Interviewer: What surface does the binder cover on this target, an AraC/XylS-type helix-turn-helix protein from Pseudomonas putida?

The target sequence is MSLSLQGRLSRSRERLVKRLILDRLASGIEVQALADACYLSRSHFSRAFKRSTGVAPQLWIQQQRIVRARKLLRGSDLSLSQIALECGFCDQAHFCRSFARAVGDTPLGWRAGS

The starting binder, a 68-residue minibinder, is NDGDEPVDINPEFILDMKSYISLMFLAGETDADTIFEDMMRDKGISPRHRRVRAEFDRLLAEARRRAA

Backbone model:
């Protein structure tokens, strides 16, 4: 499967890898473990994932964490520390920095609509 | 006796099946029927396809030995 002519993950592998990352967003999942399950080296997996999705696996994971955080900020009354934990950020400070960089607003500003 | 549809069980299909099993194991799913039915749904292949199931069973047994 590493032998795709386009250098992409197969549709089946891409679907399951994305599903697994999303299911384990909070706990985290190692890119090496995903690569091993796909019978690819880490570097080969990362390139194939990027061709399939447009971005490297670690960046894609972080993007999904921000997507989940946006939903929790407006869809719940969870605290910032609780949202950081639910989304897999190592702490609230890291979450706030990552969120501001990705969204252009602080988490509290985003929740308030300011 | 391959169910109602032809399936080319070539090396790429085999590798895809092996990866599917490994990813489902990583996700914590080890039930043979659950994994097979999920894969067959994804591939659009009948879950009653005998030749594909036989190959899956062989690959699953191999994966379980490697995990032990």

Designer: It covers a mostly helical face. The target's Leu16, Val17, Leu20 and Ala37 form a hydrophobic patch, bordered by Tyr39, serines and arginines. The binder's first helix lies across it, with the second alongside. All structures and outcomes here are computed, not measured. Each variant changes the binder and is compared with the template, the best design so far.

Interviewer: Take Leu15Ala/Leu26Ile/Asp42Glu. Leu15 touches the target's Met1 and Tyr39; Leu26 its Leu20, Arg24, Ile29, Ala33 and Leu34; and Asp42 its Arg11, Ser12 and Arg15. Does this variant enhance binding?

Designer: No, predicted binding falls sharply. Ala15 loses the target's Tyr39, Ile26 keeps only Ala33 and a backbone hydrogen bond to Arg24, and Glu42 holds Arg11 and Arg15 but loses Ser12. Thinner packing probably contributes, though the changes cannot be separated.

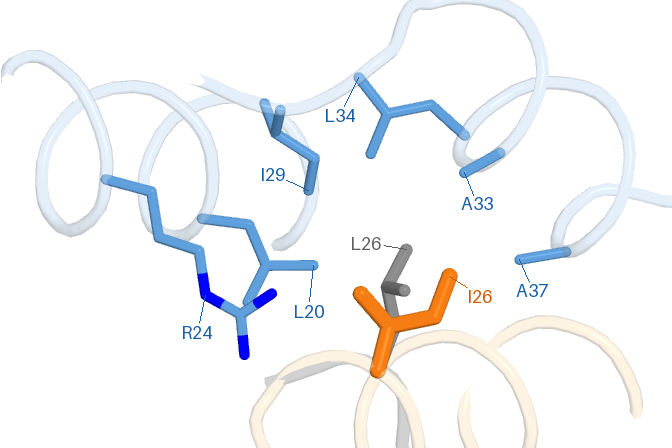
Leu26Ile near the target's Leu20, Arg24 and Ala33, with the old side chain gray, the new one orange and target residues blue. Each close-up shows one of several predicted models, with close polar atoms joined by dashes; the discussion ignores those that don't recur across predictions.

Interviewer: In Glu12Arg/Leu23Trp/Asp42Glu, Glu12 grazes the target's Met1, Leu23 sits against its Leu16, Val17, Ala37 and Cys38, and Asp42 pairs with its Arg15. Is this predicted to bind more strongly?

Designer: No, it appears far weaker, and no reliable complex emerges. Tryptophan may be too large for that central site, though the other changes could contribute.

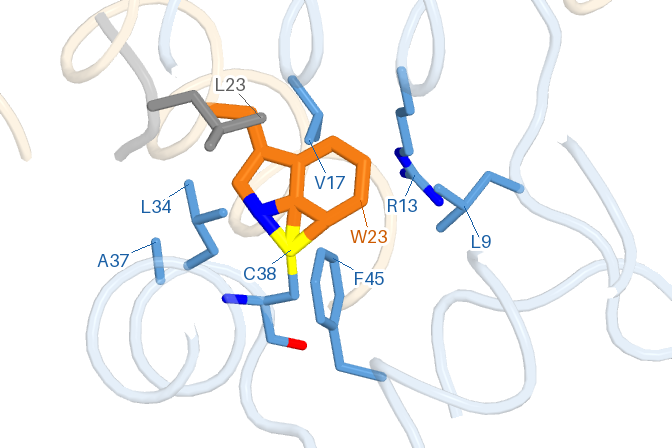
Leu23Trp among the target's Val17, Leu34, Ala37 and Cys38.

Interviewer: Ser19 hydrogen-bonds to the target's Arg13, while Asp38 and Asp42 form salt bridges with its Arg19 and Arg15. Does Ser19Thr/Asp38Gln/Asp42Ser leave binding intact?

Designer: No, it badly impairs predicted binding. Thr19 rests against the target's Arg13 and Cys38 without the hydrogen bond, and both salt bridges disappear. Neutral side chains presumably complement this positive rim poorly.

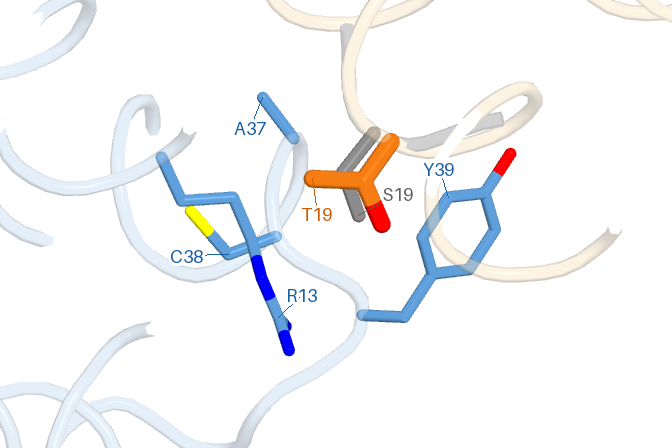
Ser19Thr beside the target's Arg13, Cys38 and Tyr39.

Interviewer: With Leu23Phe alone, replacing the leucine in the middle of the target's hydrophobic patch, does binding go down?

Designer: Yes, it is predicted to drop steeply. The ring keeps leucine's partners and adds the target's Leu20, but the binder's Tyr20, Met24 and Leu26 each lose packing. The extra bulk seems to dislodge its neighbours.

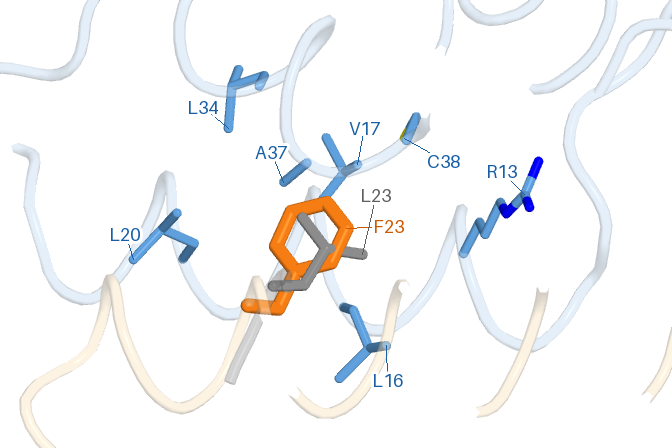
Leu23Phe amid the target's Leu16, Val17, Leu20 and Ala37.

Interviewer: Asp16 bonds to the target's Ser10 and Arg13, and Ser22 touches its Ala37 and hydrogen-bonds to Tyr39. Comment on whether Asp16Ala/Ser22Arg favours binding.

Designer: The prediction strongly disfavours it, leaving the binder without a dependable position. Removing an acid while adding a base may suit this arginine-rich face badly.

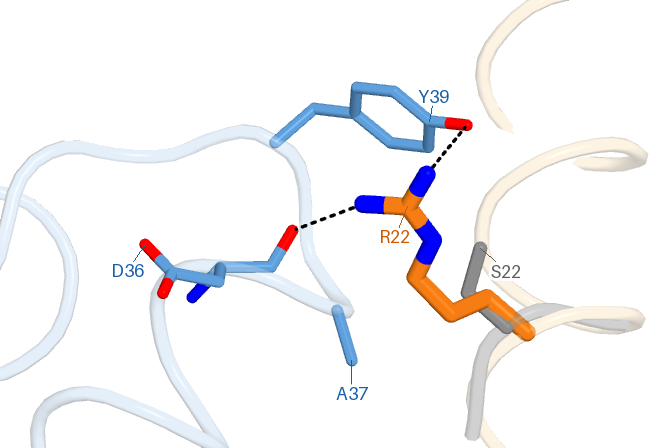
Ser22Arg near the target's Asp36, Ala37 and Tyr39.

Interviewer: Leu26 lies against the target's Leu20, Ile29, Ala33 and Leu34. Is Leu26Asp a gain-of-affinity change?

Designer: No, predicted affinity is greatly reduced, with no convincing bound arrangement. Burying a charge among hydrophobic groups is costly, which likely explains it.

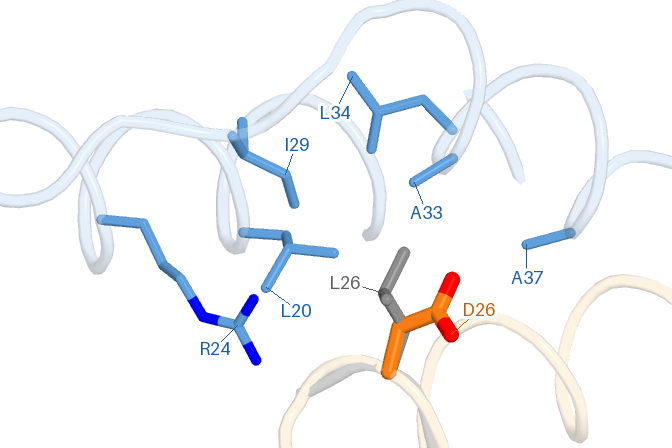
Leu26Asp laid onto the template's pose, near the target's Leu20, Arg24 and Ile29.

Interviewer: Tyr20 covers the target's Ser12 and Leu16, Ser22 meets its Ala37 and Tyr39, and Leu23 occupies the patch. Does Tyr20Thr/Ser22Leu/Leu23Val enhance binding?

Designer: No, computed binding is much weaker, and the placement is uncertain. Threonine and valine are shorter and less comfortable in helices, so both packing and fold might suffer.

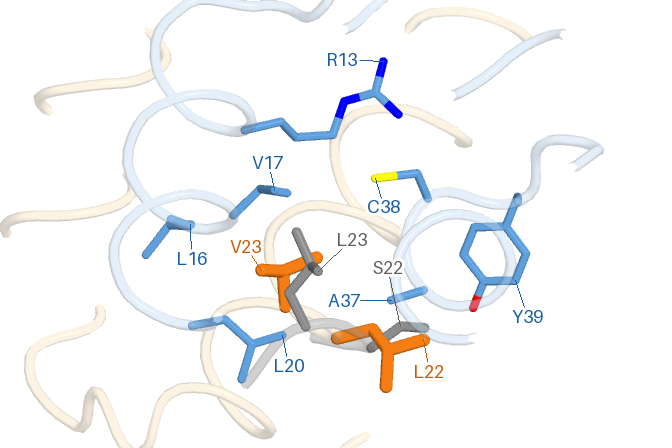
Leu23Val and Ser22Leu facing the target's Leu16, Val17, Ala37 and Tyr39.

Interviewer: Asp16Leu/Met24Gly replaces the acid that meets the target's Ser10 and Arg13, and a methionine touching its Leu16. Is it predicted to bind more strongly?

Designer: No, it appears comparable, so the template stays. Both new residues make only faint contact, but the binder shifts: its Tyr20 hydrogen-bonds to the target's Ser10, and its Ser19 to the backbone of Cys38. That may offset the losses.

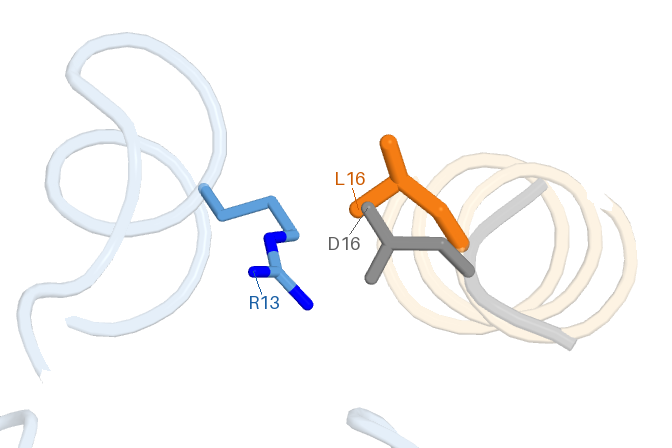
Asp16Leu near the target's Arg13, with the old binder laid onto the new pose.

Interviewer: Asp16 holds the target's Ser10 and Arg13, while Ala27 only brushes its Leu20 and Arg24. Does Asp16Glu/Ala27Leu leave binding intact?

Designer: Yes, and it improves predicted binding, so this becomes the template. Glu16 keeps the same bonds, and Leu27 reaches the target's Leu16, Arg19 and Leu20. Filling that space plausibly outweighs losses such as the bond from the binder's Ser22 to the target's Tyr39, though neither change is tested alone.

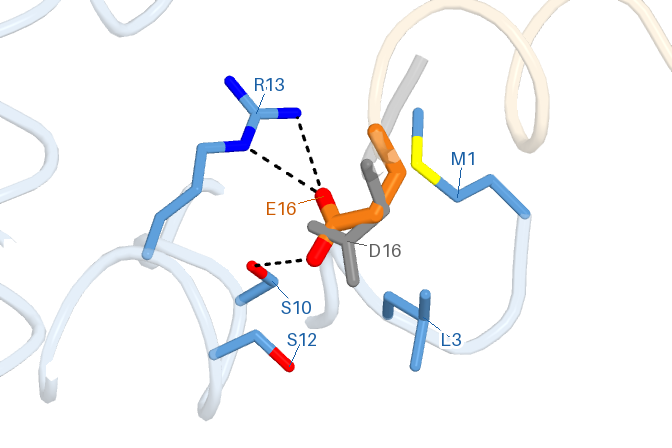
Asp16Glu beside the target's Ser10 and Arg13.

Interviewer: Glu29 sits in a binder loop, with no lasting target contact. After Glu29Gln, does binding go down?

Designer: No, predicted binding goes up, and Gln29 joins the template. It makes no lasting contact either, so the contacts do not explain the gain.

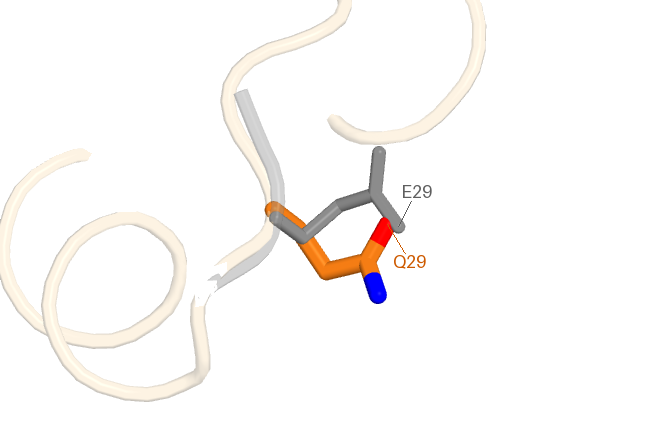
Glu29Gln, with no target residue close enough to draw.

Interviewer: In this template, Asp38 pairs with the target's Arg15. Does Asp38Glu favour or disfavour binding?

Designer: Neither, in the prediction, so Asp38 stays. The longer acid bridges the target's Arg15 and Arg19, but the binder's Asp42 and Lys43 lose hydrogen bonds to the target's Ser12. The effects may cancel.

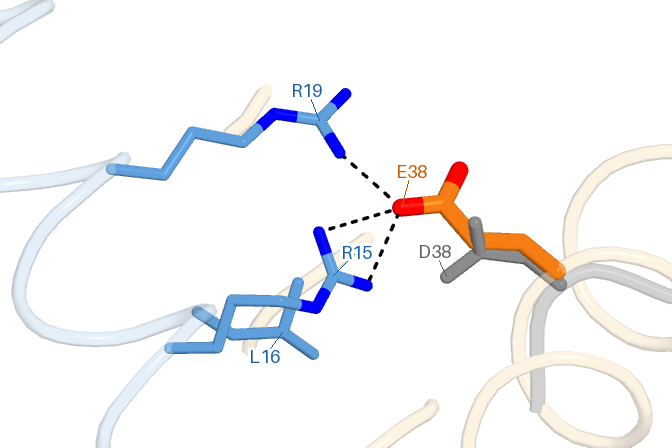
Asp38Glu near the target's Arg15 and Arg19.

Interviewer: Ser22 now rests against the target's Ala37. Is Ser22Lys a gain-of-affinity change?

Designer: No, predicted affinity is about the same, and the template stands. Lysine keeps that contact, suggesting an edge position where a long side chain can escape toward solvent.

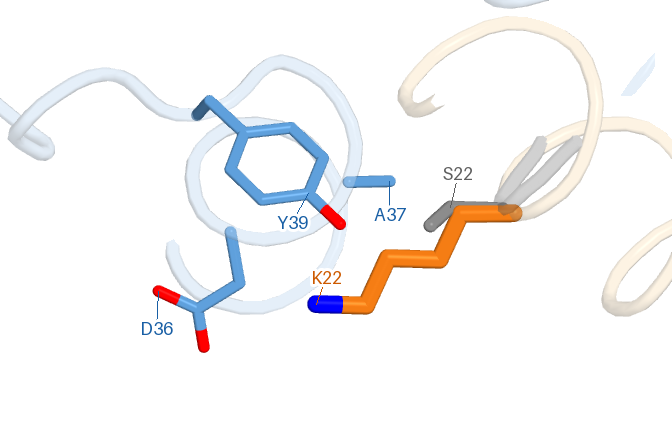
Ser22Lys beside the target's Asp36, Ala37 and Tyr39.

Interviewer: Lys18 touches the target's Tyr39, Leu23 its Arg13, Leu16, Val17 and Ala37, and Leu26 its Leu20 and Arg24. Does Lys18Arg/Leu23Phe/Leu26Glu enhance binding?

Designer: No, predicted binding drops heavily, without a trustworthy complex. Phenylalanine at 23 and an acid at 26 each fared badly alone, so this says little about Arg18.

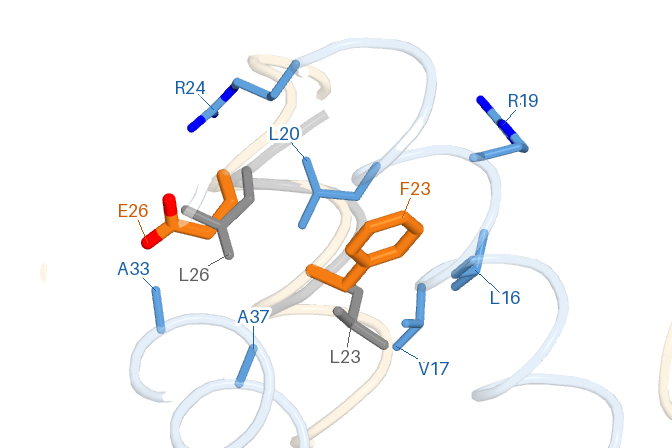
Leu23Phe and Leu26Glu laid onto the template's pose, near the target's Leu16, Leu20 and Arg24.

Interviewer: Ser22 meets the target's Ala37, Lys43 hydrogen-bonds to its Ser12, and Arg66, in the binder's third helix, grazes its Tyr39. Is Ser22Ala/Lys43Phe/Arg66Lys predicted to bind more strongly?

Designer: Yes, it appears stronger, and all three changes enter the template. Ala22 keeps its contact, Phe43 only skims the target's Ser12, and Lys66 has no regular partner. The binder's Ser19 gains packing with the target's Tyr39, and its Asp42 a salt bridge with Arg11. Alanine may steady the helix, and losing a positive charge may help near the arginines, but no single change can be credited.

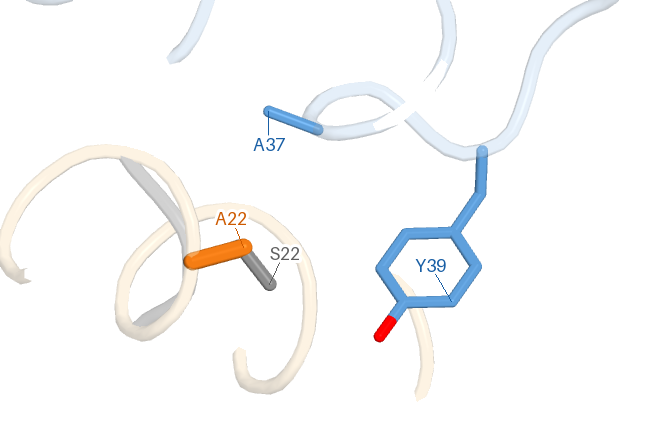
Ser22Ala next to the target's Ala37 and Tyr39.

Interviewer: Leu27 lies on the target's Arg19 and Leu20, and Asp42 bonds to its Arg11, Ser12 and Arg15. Does Leu27Met/Asp42Asn leave binding intact?

Designer: No, it impairs predicted binding. Met27 keeps those contacts and adds the target's Leu16. Asn42 hydrogen-bonds to the target's Arg15 and Ser12 backbone but cannot form salt bridges, making the lost charge the likelier cause.

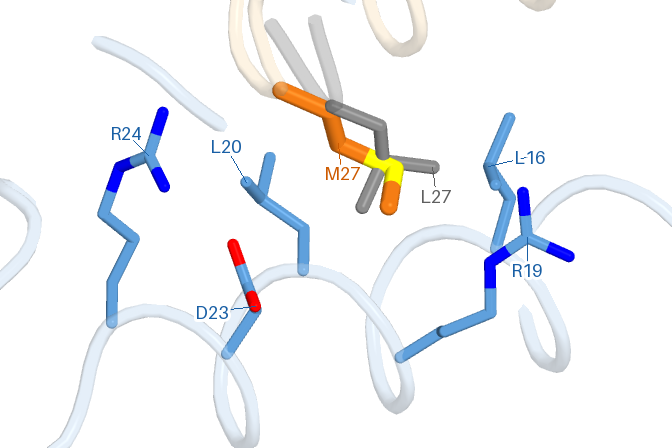
Leu27Met against the target's Leu16, Arg19 and Leu20.

Interviewer: Phe43 lightly touches the target's Ser12. After Phe43Asn, does binding go down?

Designer: No, predicted binding stays level, and Phe43 is kept. Asn43 has no persistent contact. The binder's Glu16 loses its bonds to the target's Ser10 and Arg13, while the binder's Tyr20 picks up contacts with both. The ring at 43 seems dispensable.

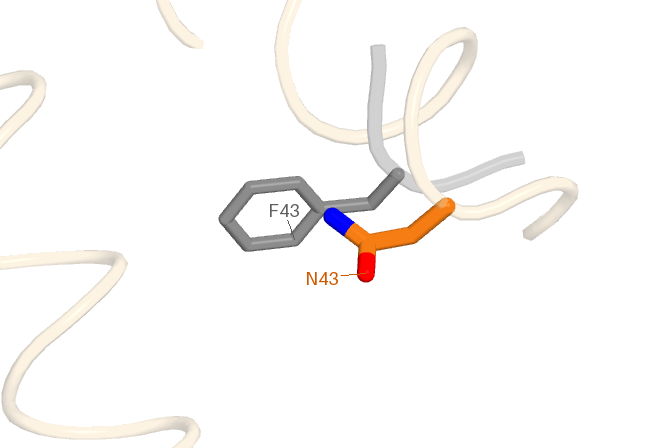
Phe43Asn, with the old binder laid onto the new pose and no target residue close enough to draw.

Interviewer: Glu16 and Ser19 both bond to the target's Arg13, and Leu27 covers its Arg19 and Leu20. Comment on whether Glu16Lys/Ser19Ala/Leu27Phe favours binding.

Designer: It strongly disfavours predicted binding, and no credible placement results. Lysine could repel the target's Arg13, alanine lacks serine's hydroxyl, and the ring may crowd the patch.

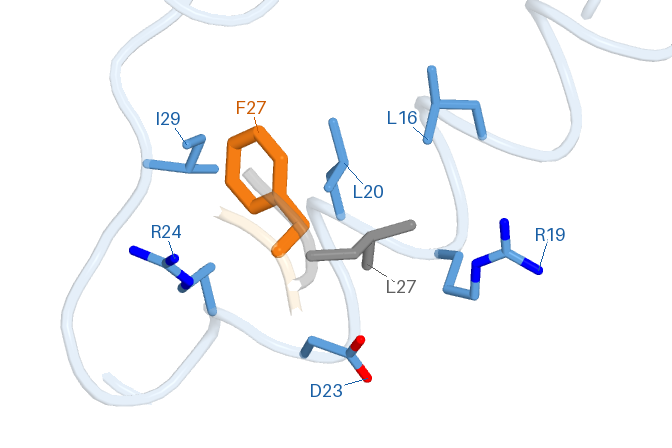
Leu27Phe near the target's Leu16, Arg19 and Leu20.

Interviewer: Glu16 pairs with the target's Arg13, Ser19 sits between its Arg13, Ala37 and Tyr39, and Asp42 pairs with its Arg11 and Arg15. Is Glu16Arg/Ser19Trp/Asp42Trp a gain-of-affinity variant?

Designer: No, predicted affinity falls drastically, and the complex is poorly defined. Both acids are gone, and tryptophan probably overfills serine's space.

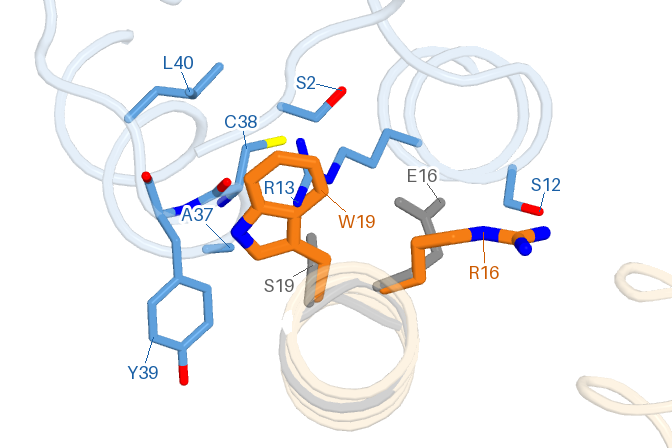
Ser19Trp and Glu16Arg laid onto the template's pose, near the target's Arg13, Ala37 and Tyr39.

Interviewer: Glu16 holds the target's Ser10 and Arg13, while Leu26 and Leu27 share its Leu20. Does Glu16Leu/Leu26Thr/Leu27Tyr enhance binding?

Designer: No, computed binding is far weaker, with no well-supported pose. Leucine at 16 was tolerated in an earlier variant, so suspicion falls on the short, polar Thr26 and bulky Tyr27.

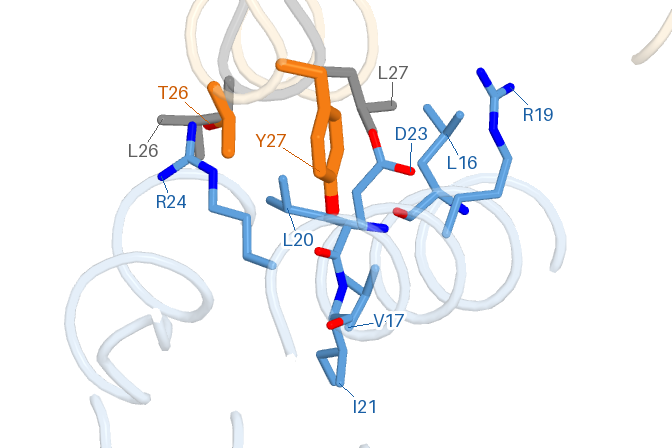
Leu27Tyr and Leu26Thr laid onto the template's pose, near the target's Arg19, Leu20 and Arg24.

Interviewer: Which design comes out best overall?

Designer: The one carrying Asp16Glu/Ser22Ala/Ala27Leu/Glu29Gln/Lys43Phe/Arg66Lys. It is predicted to bind far better than the start, with a confidently modelled interface.

Its sequence is NDGDEPVDINPEFILEMKSYIALMFLLGQTDADTIFEDMMRDFGISPRHRRVRAEFDRLLAEARRKAA

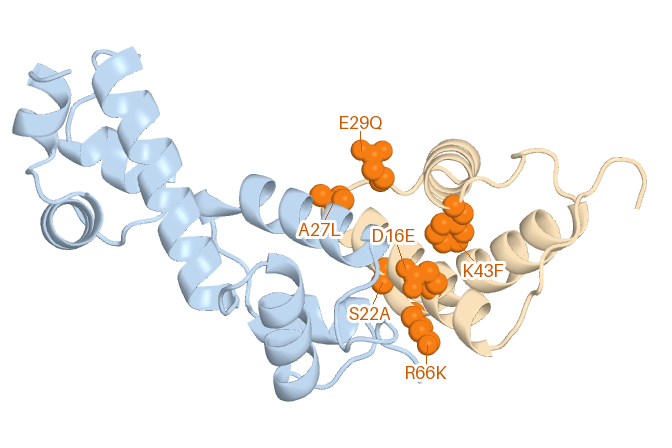
The whole final complex, with the target pale blue, the binder pale orange and side chains that differ from the start as orange spheres.

Interviewer: What does this target want from a binder?

Designer: The predictions favour leucines at binder positions 23, 26 and 27, covering the target's hydrophobic patch. Phenylalanine at 23 and aspartate at 26 are each damaging alone, while aromatics at 27 appear only in combinations that fare badly. Around this core, the binder's Leu15 and Lys18 rest on the target's Tyr39, and its Tyr20 and Met24 on the target's Leu16.

At the rim, they favour a small hydrogen-bonding serine at 19 and acids facing the target's arginines: aspartate at 42, either acid at 38, and glutamate at 16, though that charge can be lost when the pose adjusts. Positions 22 and 43 are more forgiving, and glutamine at 29 helps for reasons unexplained. They argue against crowding the centre, burying charge in the patch, and stripping away or reversing the binder's negative charges along the rim.